# Reading a nanobody interface on a Roseburia response regulator

A phenylalanine lies exposed on a helix, with a second one beside it and three lysines close by. How should a nanobody meet a surface that is greasy in one spot and positively charged right next to it? The target is a response regulator from the bacterium Roseburia, from the family of proteins that carry the output of bacterial two-component signalling. The structures and outcomes described here are all computed, and none has been measured in an experiment.

Target sequence: MCILIYEEDRKRRTMLERTIMQYERKKEFAIKVKSFDDAQEAFLHAQQNHIEAAFISMEDRYGHGFFLAKKLKKKNPHLNLIPMSMEPRFEKELMNMHISGYLAGLCTKGKILEELENLRY

Starting nanobody: QVKLQQSGGGLVQPGGSLRLSCAASESVDGDYQMGWYRQAPGNQRELVATILSDGATNYADSVKGRFTISRDNAKNTVYLQMNNLEPGDTAVYYCNLYAWATDDQFLDYWGQGTQVTVSS

Structure prediction before any mutation:
């Protein structure tokens, strides 16, 4: 299973990576995670690789996370898309994209684990 | 290469209105984002409003209900209508065009900036 993370904040990005690594240790299948602090690099990776899930920050400085989410979902309508935001952003538009989950407010290990359990293959 | 020409701006009293314009030198095919960002002295540049090629819009919480972003496709121009202006809206406003080509190319163009000053 391949997971993409787009998050500009290094601490949140690291916590997501570590939580996924801990989750993988309890599973019978491998999980590959690739994380990015740049939306263009994330998009280029997704063009070259099949991605089953994407955790995408909506709090990036220039609003590129929403644009990334739309392009990824257009390319793969079955993508497990999990937007992340402290403050509500793009709520109406995200609902129209058939998102798989949503990390609202403080991003905790418990919330991340719940979203990982809800992923669809 | 796309050039962004900004117009509008200036000095206005609190409660007043201004309209900013941003004209692209040529049309961009495919998916893109255009938007407005602002920077006050001593602060980082922050998002104000964006509009995607499919018409989806986003606004910063501080401007929701007061500002409206719109696009005239025939003129390759994006507008920001700013109503009920407050002193906290004082900043240099920048237009941006952001697009990704499917073949590893990406476009990120900025306008020259225009000053908006809200003071009594």

Residues are numbered sequentially along each chain, so antibody numbering schemes do not apply.

The exposed phenylalanine is the target's F67, its neighbor is F66, and the lysines are K70, K71 and K74. In the starting model, the binder's L52, Y98 and W100 all rest on F67. W100 also reaches A39, Q40, F43, L68 and K71. The binder's acids face the lysines: D31 pairs with K71 and K74, and D54 with K70. At the edges, the binder's Q33, Y37, L47 and W110 meet the target's Y62, while N58 covers F90.

Each candidate below changes the template, meaning the best design so far. Before reading each answer, try to predict it from the chemistry.

## 1. A56I and N58D

What if two CDR2 positions change together, with A56I adding a larger greasy side chain and N58D adding a negative charge?

The pair is predicted to strengthen binding, so this candidate becomes the template. A56 had only slight contact with the target's F66 and K70, whereas I56 sits against F66, K70 and E93. N58 rested on F90; D58 still does, and also forms a salt bridge with R89. Opposite charges meeting at R89 probably help, but the two replacements were not tested apart.

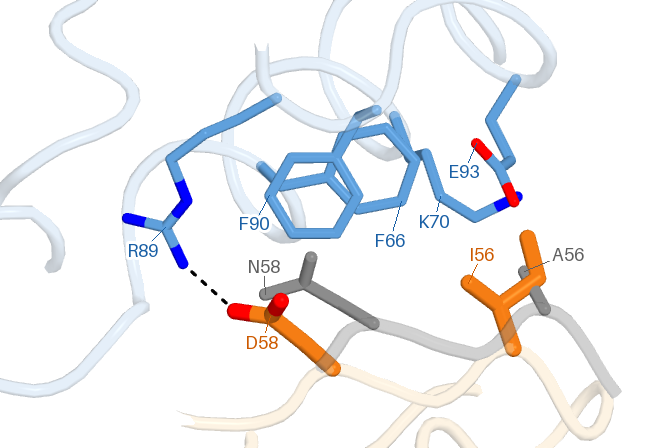
A56I and N58D near the target's F66, K70, R89, F90 and E93, with old side chains in gray, new ones in orange and target residues in blue. Here and below, any dashes link polar atoms that lie close in one sampled model; a bond that most other predictions lack is treated as absent in the text.

## 2. L52F

L52 lies in CDR2, against the target's F66, F67 and K70. Would an aromatic ring, L52F, suit two phenylalanines better?

The calculation disfavors it, and the template stays as it was. Instead of covering the same patch, F52 appears in a different pose, against T14, M15 and R18. Phenylalanine is bulkier than leucine, so the original spot may not accommodate it, although the contacts alone cannot prove this.

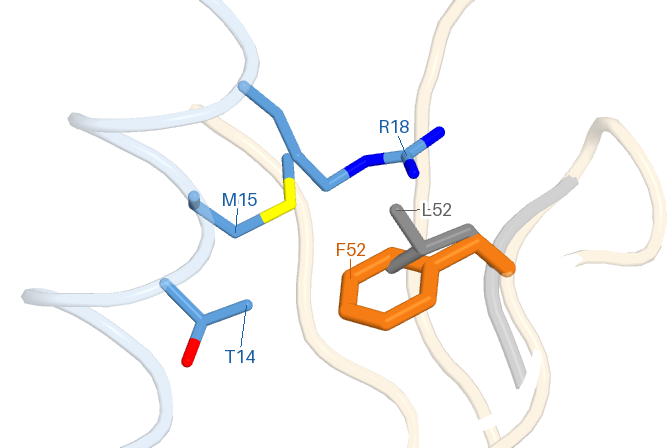
L52F near the target's T14, M15 and R18, with the old binder laid onto the new pose.

## 3. L52F and A99E

Does the same ring fare differently when A99E, in CDR3, comes with it?

This candidate is predicted to destabilize the complex strongly, and the template is kept. The model finds no trustworthy placement for either new side chain. Before the change, L52 covered F66, F67 and K70, while A99 only grazed F67. L52F was already unfavorable alone; the acid at 99 may add to the loss, but it was never tried by itself.

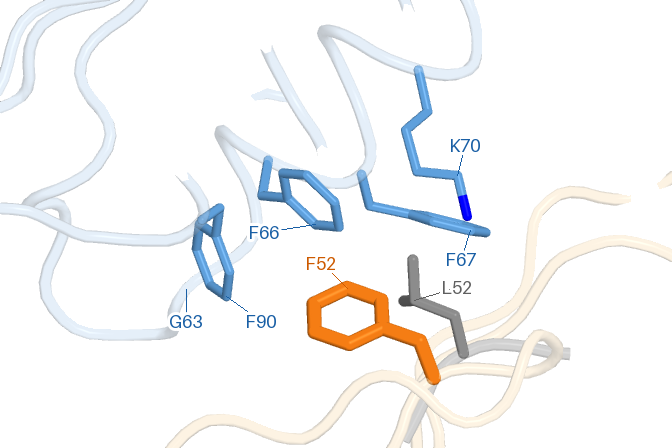
L52F near the target's G63, F66, F67, K70 and F90.

## 4. T50V and D54N

Now two other CDR2 positions: T50V swaps a hydroxyl for a methyl group, and D54N removes a negative charge while barely changing the size. How much could that matter?

A great deal, by this estimate: predicted affinity decreases sharply, and the template does not change. D54 had formed a salt bridge with the target's K70, and T50 had made slight contact with Y62. The modelled pose of the new pair is too uncertain to read contacts from. Neutral asparagine cannot form that salt bridge, which probably contributes, though T50V may share the blame.

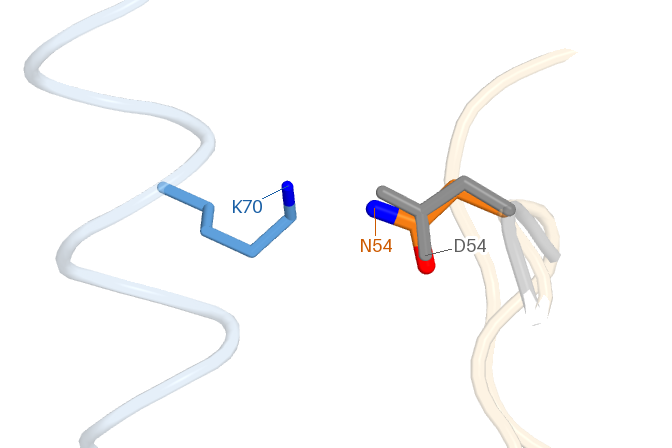
D54N near the target's K70, with the variant laid onto the earlier design's pose.

## 5. Y98N and F106V

Both of these CDR3 replacements shrink an aromatic residue, Y98N to a polar side chain and F106V to a greasy one. Can the interface spare the rings?

Together they are predicted to be deleterious, and the template stands. Y98 had rested on H64 and F67 and hydrogen-bonded to the backbone of Q40. N98 instead touches Y62 and hydrogen-bonds to H64, while V106 keeps F106's contact with Q40 and adds H64. The binder also shifts: D31 trades K74 for K70, and the hydrogen bonds from Q33 and Y37 to the backbone of Y62 disappear. Losing the aromatic contact with F67 is a likely cost, but the pair cannot be separated.

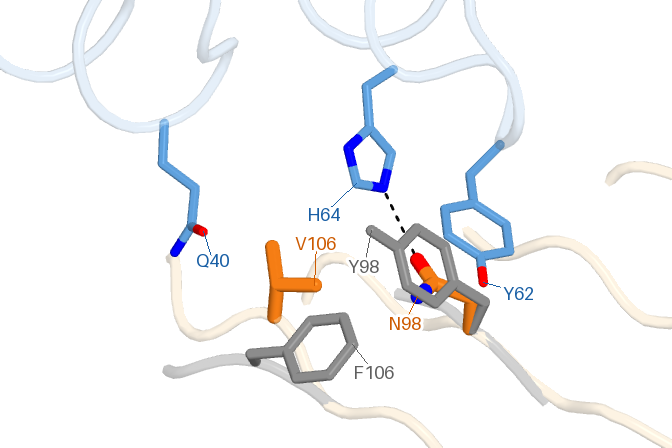
Y98N and F106V near the target's Q40, Y62 and H64, with the old binder laid onto the new pose.

## 6. D54N and F106D

Suppose D54N returns, this time alongside F106D, which puts an acid where a ring had been. Does the new partner change the picture?

The complex is predicted to be heavily destabilized, so the template is retained. D54 had paired with K70, and F106 had rested on Q40. No dependable pose emerges for N54 or D106. One charge is removed near a lysine and another appears in place of a greasy ring; either could plausibly hurt, and this candidate cannot say which does.

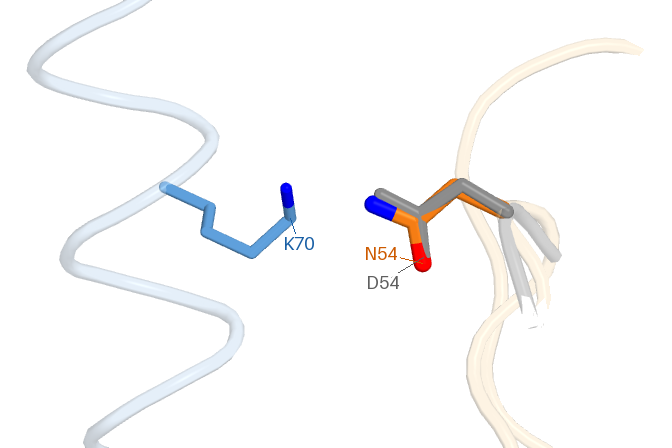
D54N near the target's K70, with the variant laid onto the earlier design's pose.

## 7. L52E and T102Y

K70 lies within reach of position 52. Would L52E exploit it, with T102Y changing CDR3 at the same time?

The pair is predicted to weaken binding, and the template remains. Yet E52 does form a salt bridge with K70 and still touches F66 and F67. Position 102 has no lasting target contact before or after. Elsewhere, Q33 moves its hydrogen bond from the backbone of Y62 to that of G63, and R45 comes to rest on Y62. Perhaps a charged group beside two phenylalanines costs more than the new salt bridge returns.

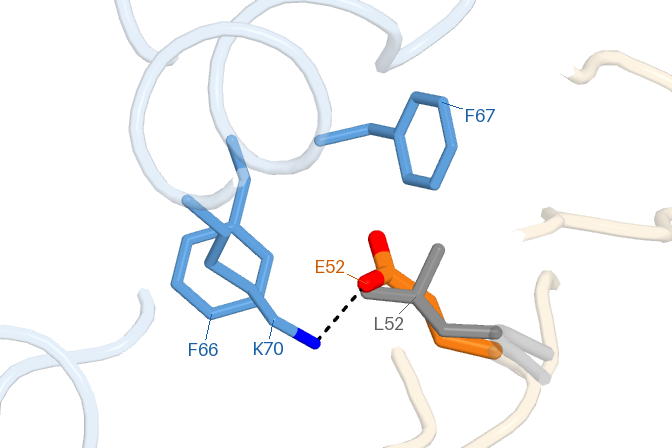
L52E near the target's F66, F67 and K70.

## 8. Y98F

Y98F removes a single hydroxyl group from CDR3. Is that hydroxyl worth keeping?

Apparently not: the replacement is favored by the calculation, and the template now carries F98. Y98 had hydrogen-bonded to the backbone of Q40, and F98 gives that up, but the ring still rests on H64 and F67. With only one residue changed, the gain belongs to this position. A plainly greasy ring probably suits F67 better than one with a polar group.

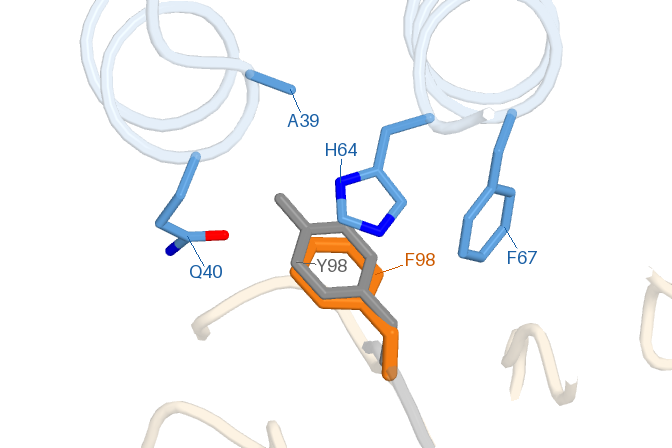
Y98F near the target's A39, Q40, H64 and F67.

## 9. D31F and F106V

D31 in CDR1 touches F67 but also faces lysines. What if D31F favors the greasy neighbor over the charged ones, while F106V trims CDR3?

Predicted affinity decreases, and the template is unchanged. F31 rests on F67, K70 and K71, but the salt bridges that D31 made with K71 and K74 are gone. V106 still touches Q40, as F106 did. The missing negative charge is a reasonable suspect, though F106V may also contribute.

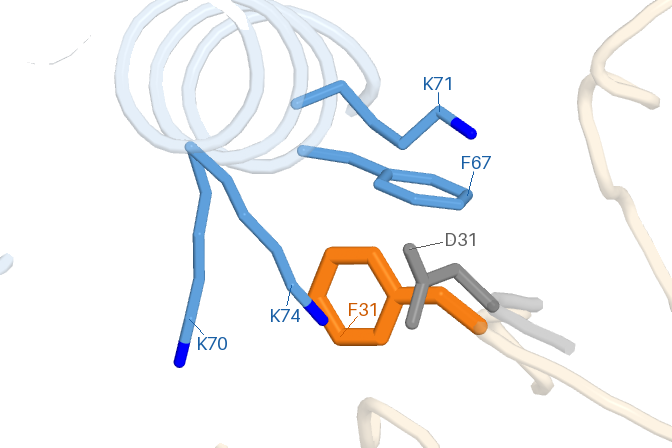
D31F near the target's F67, K70, K71 and K74.

## 10. L52F

The template has changed since L52F was first tried. Does F98 in the background make room for the ring?

No such help appears: the replacement is predicted to be strongly deleterious, and the template holds. L52 had covered F66, F67 and K70, whereas F52 has no reliably modelled position. Extra bulk remains a possible explanation, but without a dependable pose the contacts cannot confirm it.

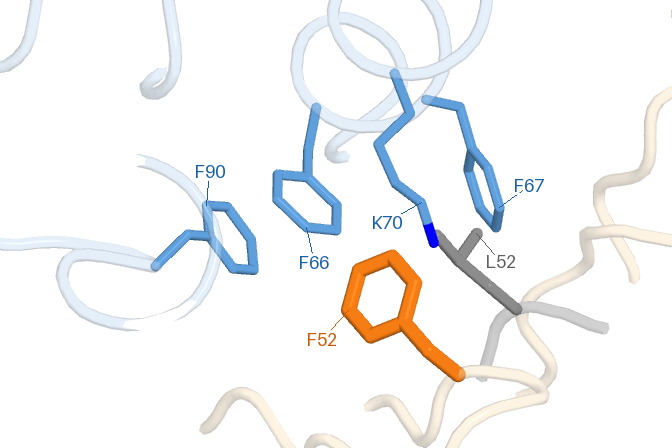
L52F near the target's F66, F67, K70 and F90.

## 11. D58E and A101Y

D58E keeps the charge and lengthens the side chain; A101Y puts a large ring in place of a tiny methyl group in CDR3. Is either change tolerated?

As a pair, they are predicted to destabilize the complex severely, and the template stays. E58 preserves both the salt bridge with R89 and the contact with F90. The visible loss is at 101, where the alanine's backbone had hydrogen-bonded to Q40 and the tyrosine makes no stable contact. The much larger side chain may disturb that spot, but D58E is not cleared by this test.

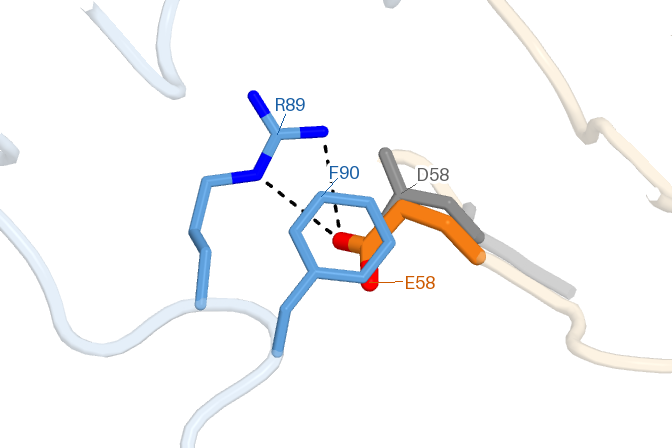
D58E near the target's R89 and F90.

## 12. F98I and A101V

Both of these CDR3 replacements are greasy: F98I gives up the ring, and A101V adds modest bulk. Is greasiness enough?

Not in this pairing, which the calculation strongly disfavors; the template is kept. I98 still touches H64 and F67. V101, however, lacks the backbone hydrogen bond to Q40, W100 loses its own contact with Q40, and Q33 loses its hydrogen bond to the backbone of Y62. The extra bulk at 101 may play a part, but the lost ring at 98 could matter too.

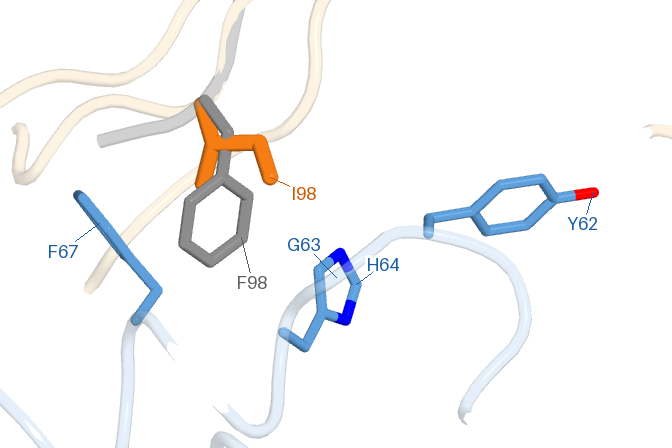
F98I near the target's Y62, G63, H64 and F67, with the old binder laid onto the new pose.

## 13. L52Q

L52Q is polar but uncharged. Could it satisfy K70 without the burden of a full charge?

It is predicted to weaken binding, and the template does not move. On paper Q52 looks good, because it keeps F66, F67 and K70 and adds a hydrogen bond to K70. D31 also gains contact with K71, though W100 no longer touches Q40. A polar side chain is probably a poor companion for the two phenylalanines, whatever it gains at the lysine.

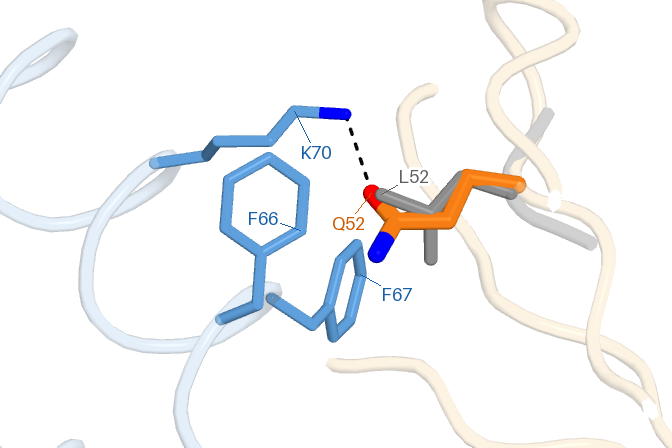
L52Q near the target's F66, F67 and K70.

## 14. Q33L and W100M

Q33L, in CDR1, exchanges a polar side chain for a greasy one, while W100M replaces the largest side chain in CDR3 with a slimmer, flexible one. What becomes of the contacts around F67?

The pair is predicted to be beneficial, and both replacements enter the template. L33 keeps the contact with F67 but loses Q33's hydrogen bond to the backbone of Y62. M100 still touches all six of W100's partners: A39, Q40, F43, F67, L68 and K71. T102 also comes to rest on Q47. Greasy leucine probably suits F67, but how the gain divides between the two positions is unknown.

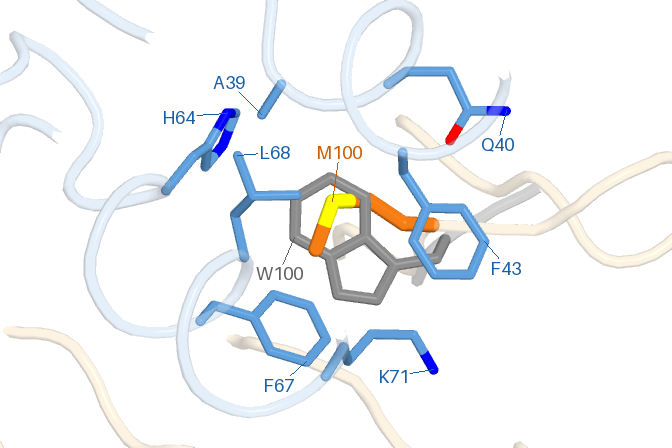
W100M near the target's A39, Q40, F43, H64, F67, L68 and K71.

## 15. D58Q and F98A

D58Q removes a charge, and F98A removes a ring. Can the rest of the interface compensate?

It cannot, by this prediction: affinity decreases greatly, and the template is left alone. Q58 hydrogen-bonds to R89 and to the backbone of P88, but the salt bridge with R89 and the contact with F90 are lost. A98 touches Y62 rather than H64 and F67. As the binder shifts, D31 exchanges K71 and K74 for K70, L33 moves onto F90, and Y37's hydrogen bond passes from the backbone of Y62 to that of R61. Losing both a charge and a ring plausibly hurts, in proportions that remain unknown.

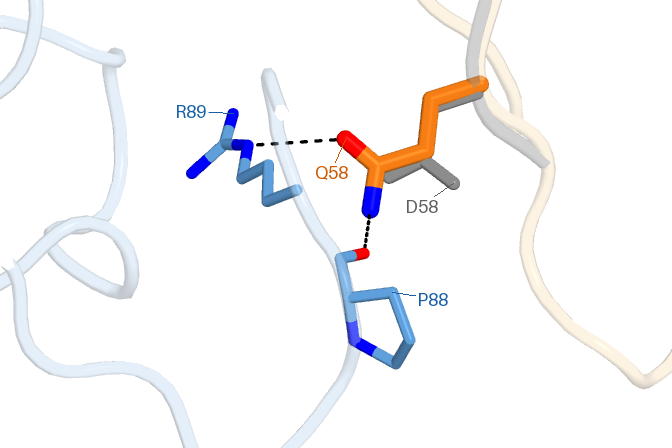
D58Q near the target's P88 and R89, with the old binder laid onto the new pose.

## The best design

The overall best is the template that came out of Q33L and W100M. It carries five replacements relative to the start, Q33L, A56I, N58D, Y98F and W100M, and is predicted to bind far more strongly than the starting design.

Best nanobody: QVKLQQSGGGLVQPGGSLRLSCAASESVDGDYLMGWYRQAPGNQRELVATILSDGITDYADSVKGRFTISRDNAKNTVYLQMNNLEPGDTAVYYCNLFAMATDDQFLDYWGQGTQVTVSS

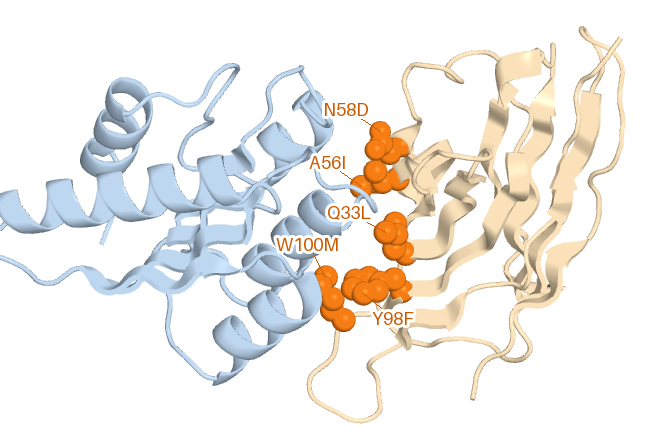
The whole complex, with the target in pale blue, the binder in pale orange, and the side chains that differ from the start as orange spheres.

## What this target wants from a binder

The predictions favor a greasy center ringed by negative charge. Around F66 and F67, they favor leucine at binder position 52: phenylalanine and glutamine both lose there as single replacements, and glutamate loses alongside T102Y. A new contact with K70 does not rescue the polar versions. At 98, phenylalanine is the clearest choice, since it improves on tyrosine by itself, while asparagine, isoleucine and alanine all appear in losing pairs. Leucine at 33 and methionine at 100 are favored together, without separate proof for either.

Around that center, acids suit the basic residues. Aspartate at 31 faces K71 and K74, at 54 it faces K70, and at 58 it faces R89. Every candidate that replaced one of these aspartates did worse, but always with a second change, so the support is consistent rather than conclusive. Isoleucine at 56 is favored alongside D58.

In CDR3, the safer course is to keep A101 small, with its backbone hydrogen bond to Q40, and to keep F106 on Q40; changes at both appear only in losing pairs. The broader lesson is to avoid judging a replacement by its contacts alone. At position 52, polar side chains gain a partner and still lose predicted affinity, while at 98 a ring gives up a hydrogen bond and comes out ahead.